# Minibinder designs against a Methylophaga Hpt domain-containing protein

Target, the Hpt domain-containing protein from Methylophaga sp.: MEKIMDNKMLFDKAQLLGRVDNDTVLVEQLMSLYIKQLSQMIESLKEALVLEDKRQVLSLAHKIKGSSVTICCQLISQKAAEIENHLINDNFNVAFIKDFISQIEHDARQFSSLLKDN

Starting minibinder: MPSDEYMEGFVEYFQETLTGIMALMAGSSPEARRRTRRKLFRLFYDFAEEQFGSAEFLLPFRQ

The predicted pose of the binder on its target:
Amino acid sequence: MEKIMDNKMLFDKAQLLGRVDNDTVLVEQLMSLYIKQLSQMIESLKEALVLEDKRQVLSLAHKIKGSSVTICCQLISQKAAEIENHLINDNFNVAFIKDFISQIEHDARQFSSLLKDN
Amino acid sequence: MPSDEYMEGFVEYFQETLTGIMALMAGSSPEARRRTRRKLFRLFYDFAEEQFGSAEFLLPFRQ
């Protein structure tokens, strides 16, 4: 039960299909493009953190959150929201932010395995 | 405003996604591309209604 909920939290494919009239080809294209975009956003987020560019870190957390909800990747979106909330509360704990970036990277690897099954 | 920055990031993601999908469909018929563009717009429009309470900021991009 818990693993099933975690898998749907990672990527709810049925929800995304419903939003695009069950266009399976489009869903596969969206998944492929999302992981590429997510990888680029993660690398930019790491760079912004090294530079201690708070505004850019927040901007990228916003982008990851919004893109992840749109593609029905709630787990990644929730972790990006934790980075967002941290910064909105006037915090900038580098170790905290790095930990959530690592969690998002782990989830991105799990998401990528879904594409390889096809 | 936090919602404004979130909205701006969302628009950027929408435009990047539309561009990327249309590029993947360069060999597809114009009709298939138009159908897919409409589906993408609906997907993002519905999300914007849910998250922002309005999707009017997306209307310039409907074409």

Every structure and binding change described here was computed, not measured.

## Design 1: M25Q

The replacement under evaluation was M25Q, and the resulting binder was predicted to hold the target more tightly than the starting design. Met25, on the binder's first helix, had only grazed target Gln29. Gln25 lay against it and formed a hydrogen bond, suggesting that an amide suited this polar neighbour. This design became the template, the best so far and the basis for further replacements.

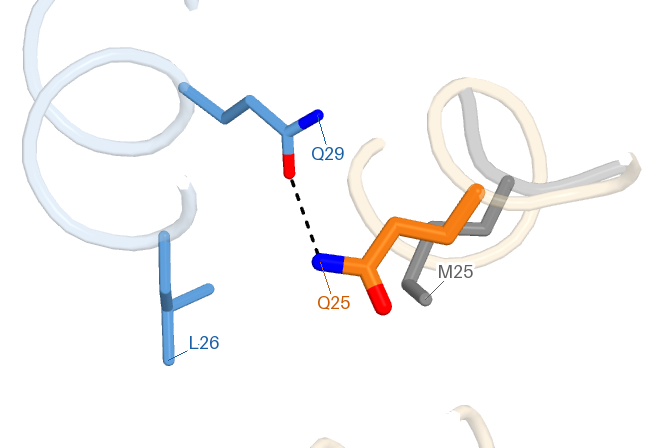
M25Q near target Leu26 and Gln29, with the old side chain gray, the new one orange and target residues blue. Throughout, dashed lines are the polar contacts of just the one model drawn; some don't hold up in repeat predictions, and the text doesn't count them.

## Design 2: G20I+F44T

With G20I+F44T included, the binder was expected to underperform the template. In helix 1, Ile20 packed against target Leu33, which Gly20 had hardly reached, but binder Ile21 lost that same partner. In helix 2, the smaller Thr44 gave up Phe44's contact with target Thr70. Either loss could have mattered, and the pair was dropped.

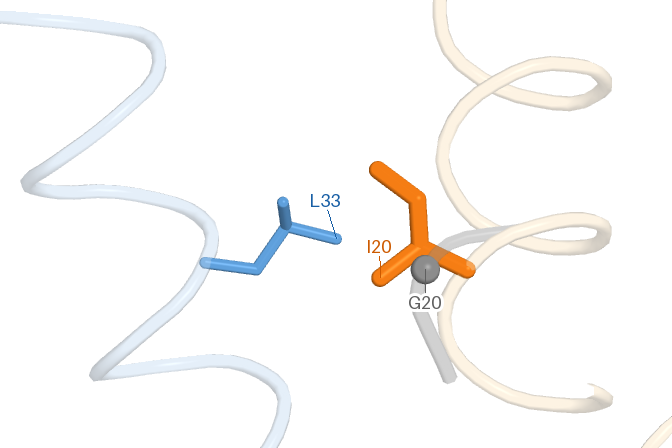
G20I near target Leu33.

## Design 3: M1L+Y13D

Predicted affinity after M1L+Y13D was essentially unchanged. Neither residue at the binder's N-terminus touched the target steadily. In helix 1, Tyr13 had rested on target Gln37, Ser67 and Thr70, whereas Asp13 formed a salt bridge with target Lys63, as did binder Glu16. Charge pairing may have offset the lost packing. The template stayed.

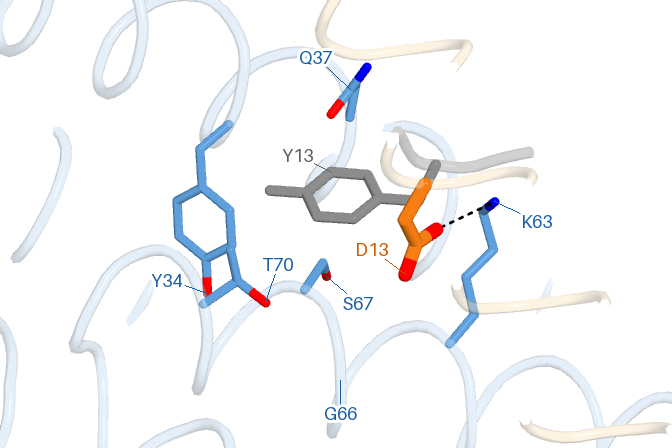
Y13D near target Gln37, Lys63, Ser67 and Thr70.

## Design 4: Y6F

The modelled binding outlook for Y6F was likely neutral. Phe6, early in helix 1, kept Tyr6's contact with target His62 and also reached Gly66, which binder Phe47 no longer touched. The tyrosine hydroxyl appeared dispensable, but the replacement was not adopted.

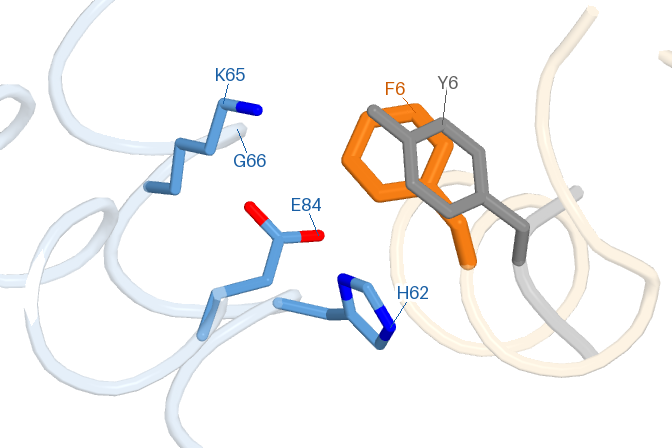
Y6F near target His62 and Gly66.

## Design 5: G9E+T36S

In our computational screen, G9E+T36S was predicted to strengthen binding. Gly9 in helix 1 had scarcely met target Lys63. Glu9 lay against it and hydrogen-bonded to target His62, plausibly a good setting for an acid. In helix 2, Ser36 only brushed target Leu26, where Thr36 had packed, while binder Lys39 gained contact with target Val20 and Asp23. Neither replacement was tested alone, and both entered the template.

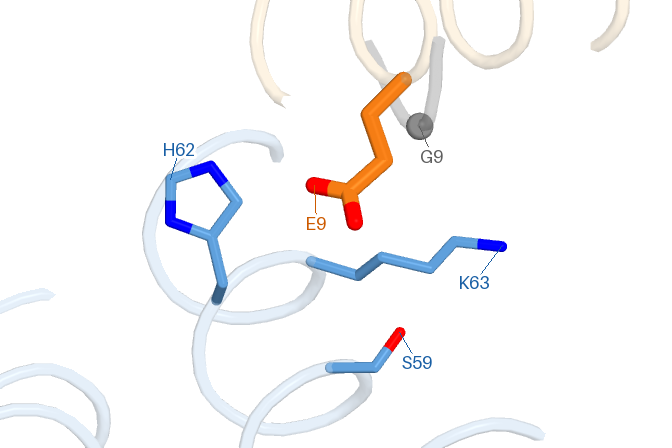
G9E near target Ser59, His62 and Lys63.

## Design 6: L24I

L24I gave a binder predicted to be about as tight as the template. Ile24 in helix 1 leaned on target Gln29 just as Leu24 had, so the branching of the side chain seemed unimportant. Leu24 was retained.

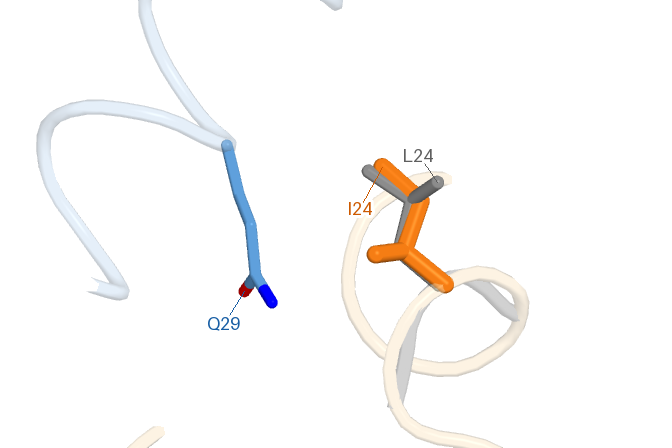
L24I near target Gln29.

## Design 7: Y6E

A binder carrying Y6E was expected to track the template closely. Glu6 touched target His62 as Tyr6 had, suggesting that this site did not require an aromatic ring. The template was left as it was.

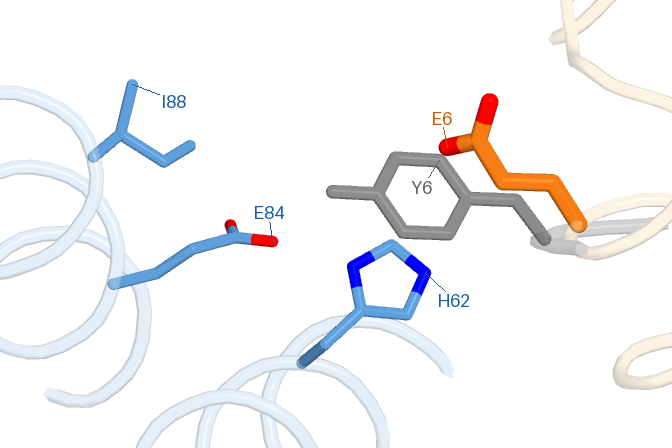
Y6E near target His62, Glu84 and Ile88.

## Design 8: F10H+L24M

After F10H+L24M, computed affinity stayed about level. His10 in helix 1, like Phe10, made only glancing contact with target Thr70. The longer Met24 reached beyond target Gln29 to hydrophobic Leu33, and binder Arg42 gained a salt bridge with target Asp21. These additions brought no evident benefit, and the pair was set aside.

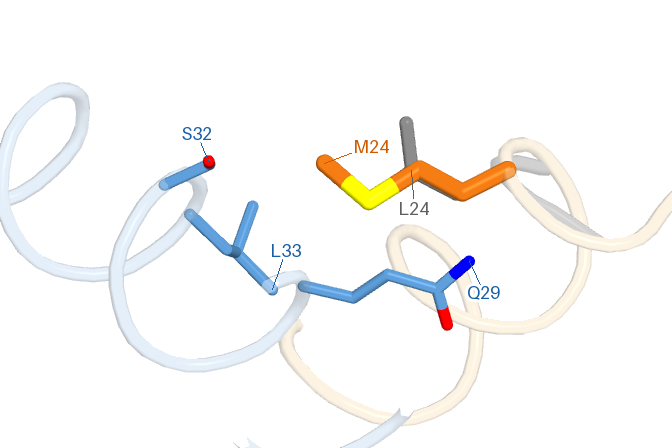
L24M near target Gln29, Ser32 and Leu33.

## Design 9: E9W+L43S

For E9W+L43S, the predicted effect on binding was likely negative. Trp9 spread over target Lys63, Gly66 and Ser67 but lacked Glu9's hydrogen bond to His62. In helix 2, Leu43 had contacted target Leu16, Arg19 and Val20, and the small, polar Ser43 kept only Arg19. The effects could not be separated, and neither replacement was kept.

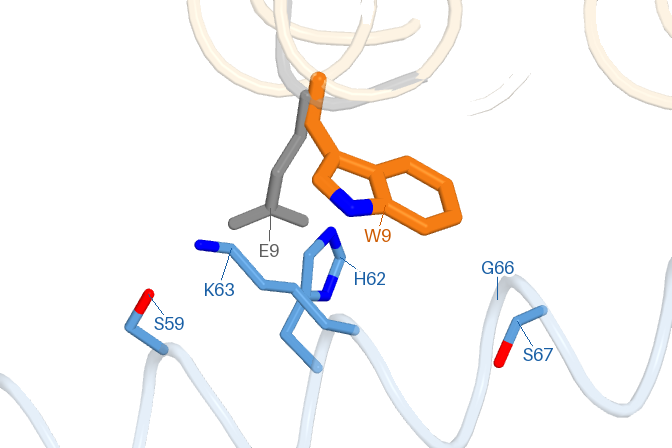
E9W near target His62, Lys63, Gly66 and Ser67.

## Design 10: L24M+E50R

The screen predicted that L24M+E50R would strengthen binding. Met24 again added target Leu33 to its Gln29 contact, and binder Leu43 gained target Thr70. However, Arg50 in helix 2 turned Glu50's salt bridge with target Arg19 into a close approach of like charges, and binder Glu9 lost its bond to target His62. The contacts did not readily explain the gain, especially as L24M had been part of a neutral pair. This design became the template.

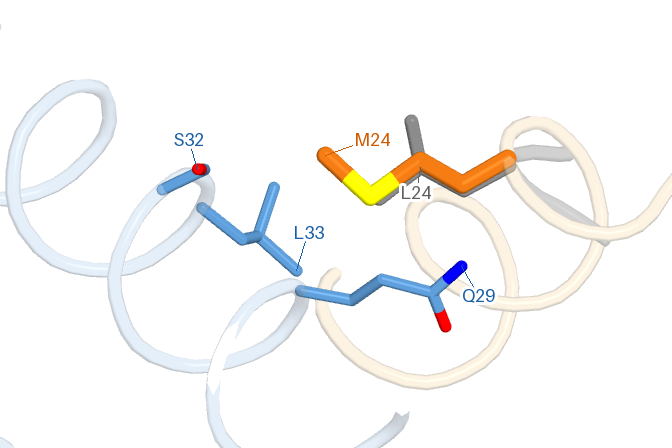
L24M near target Gln29, Ser32 and Leu33.

## Design 11: Y6E+Y13M

Evaluating Y6E+Y13M yielded a binder modelled as roughly equal to the template. Glu6 lost Tyr6's contact with target His62. Tyr13 had hydrogen-bonded to the backbone of target Ser67 and rested on Ser67 and Thr70, while Met13 simply lay against Gly66 and Ser67. Neither ring seemed essential, but the template kept both.

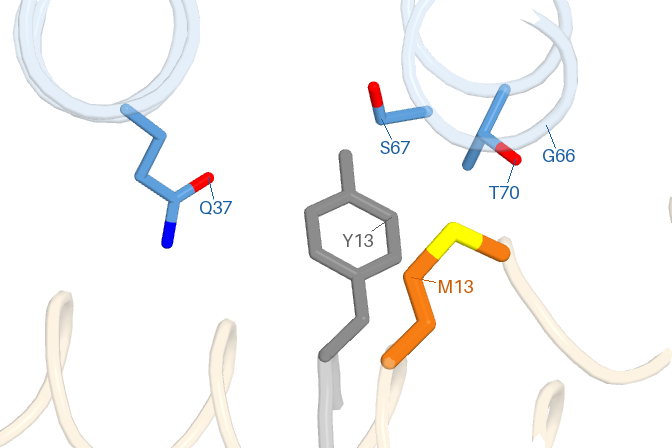
Y13M near target Gly66, Ser67 and Thr70.

## Design 12: F44Y+F47W

With F44Y+F47W present, the binder was expected to fall short of the template. Tyr44 preserved Phe44's contact with target Thr70. A turn along helix 2, Phe47 had covered target Gly66, Val69 and Thr70, but Trp47 missed Thr70. Binder Tyr13 also lost Thr70 and its backbone hydrogen bond, and binder Leu43 lost target Val20. The larger rings may have crowded this patch, and both were discarded.

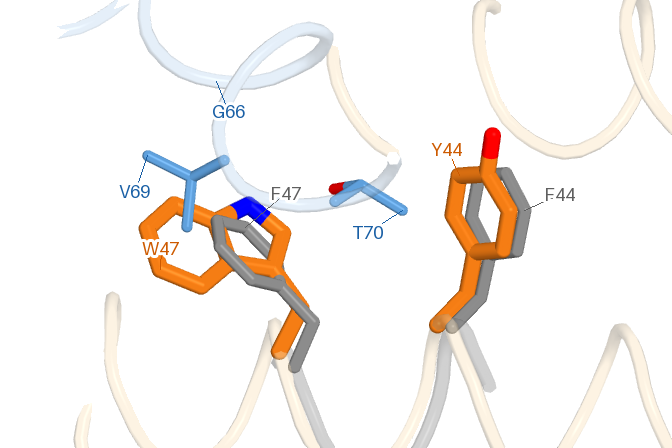
F44Y+F47W near target Gly66, Val69 and Thr70.

## Design 13: Y13W+Q25A

Predicted affinity after Y13W+Q25A was reduced. Trp13 stayed on target Ser67 and Thr70 but hydrogen-bonded to Gln37 instead of the Ser67 backbone. Ala25 could not keep Gln25's hydrogen bond to target Gln29, a plausible cost given Design 1. Binder Leu40 and Phe44 also lost target Leu30 and Thr70, respectively. The pair was not carried forward.

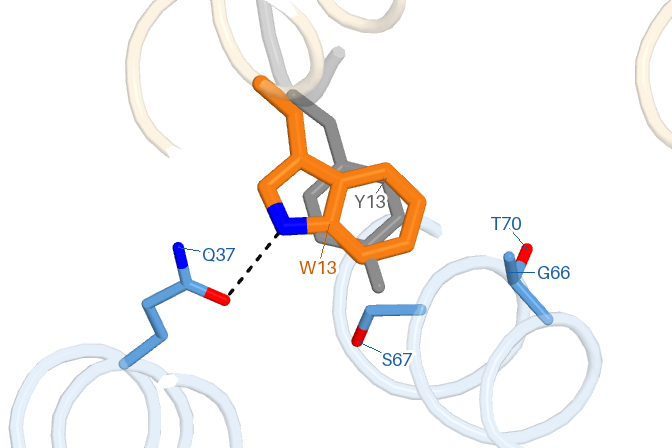
Y13W near target Gln37, Ser67 and Thr70.

## Design 14: L43M

L43M had a likely neutral computed binding outlook. Of Leu43's target partners, Leu16, Arg19, Val20 and Thr70, Met43 kept only Arg19, while binder Glu9 regained its bond to target His62. Ser43 had been left with the same contact, so lost packing alone may not have explained Design 9. The template kept Leu43.

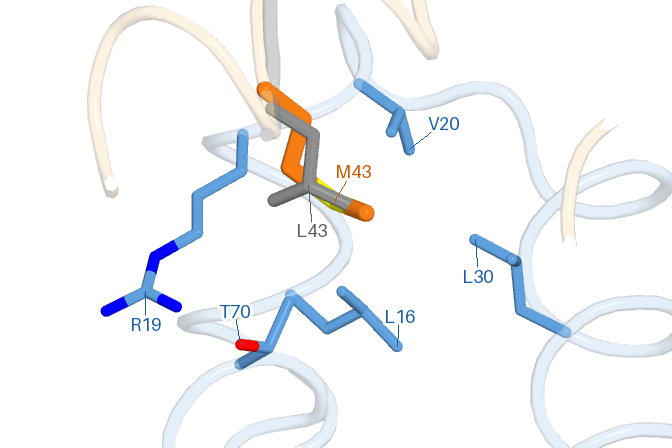
L43M near target Leu16, Arg19, Val20 and Thr70.

## Design 15: Q15R+F47L

In the screen, Q15R+F47L was predicted to leave binding about the same. Position 15 in helix 1 had no stable target contact with either residue. Leu47 held target Thr70 but gave up Phe47's reach to Gly66 and Val69. Binder Tyr13 and Leu43 lost contacts too, though Glu9 recovered its bond to target His62. A smaller hydrophobic residue seemed tolerable at 47, but the template stayed.

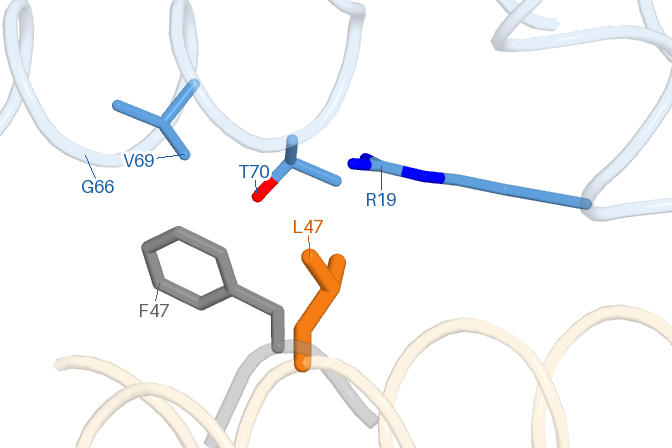
F47L near target Gly66, Val69 and Thr70.

## Design 16: E16K+F44I

E16K+F44I produced a binder predicted to be far looser than the template. Glu16 in helix 1 had only skimmed target Leu33 and Gln37, and Lys16 skimmed just Gln37, though its positive charge may have been unwelcome near target Lys63. Ile44 largely lost Phe44's contact with target Thr70. Binder Tyr13 lost its backbone hydrogen bond, and Leu40 and Leu43 lost target Leu30 and Val20, respectively, suggesting wider disruption. Neither replacement could be singled out, and both were dropped.

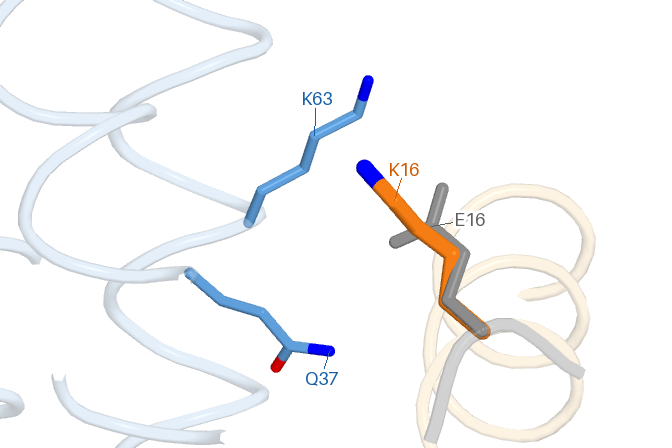
E16K near target Gln37 and Lys63.

## The resulting binder

The best overall was Design 10, carrying G9E+L24M+Q25 from the replacements above together with Ser36 and Arg50, in full G9E+L24M+M25Q+T36S+E50R. It was predicted to bind far better than the starting design, with a confidently modelled interface.

Final sequence: MPSDEYMEEFVEYFQETLTGIMAMQAGSSPEARRRSRRKLFRLFYDFAERQFGSAEFLLPFRQ

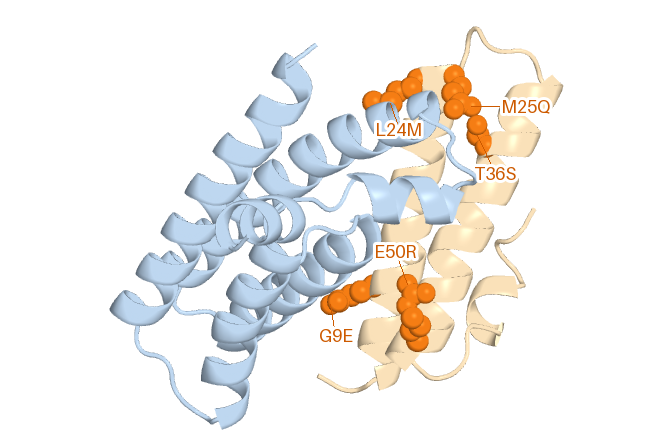
The final complex, with the target pale blue, the binder pale orange and side chains that differ from the start as orange spheres.

## What the predictions favored

The modelled interface rested on two largely hydrophobic patches. Binder Thr17, Ile21, Met24 and Leu40 covered target Leu26, Leu30 and Leu33, while binder Tyr13, Leu43, Phe44 and Phe47 gathered around target Thr70. Binder Lys39 and Arg42 supplied positive charges for target Asp23 and Asp21. Positions 17, 21, 39, 40 and 42 were never varied, so their importance was inferred from contacts alone.

The predictions most clearly favored glutamine at binder position 25, hydrogen-bonding to target Gln29. They also favored, as part of a pair, glutamate at 9, which finally bonded to target Ser59. Medium-sized hydrophobic residues suited 24, 43 and 47, and position 6 was permissive. Position 13 accepted Asp or Met, and the apparent acceptance of Arg50 remained unexplained.

The predictions argued for keeping Phe44, since every design that replaced it fared worse, though always with a second replacement. With the same caveat, they disfavored tryptophan at 9, 13 or 47, lysine at 16, isoleucine at 20, alanine at 25 and serine at 43.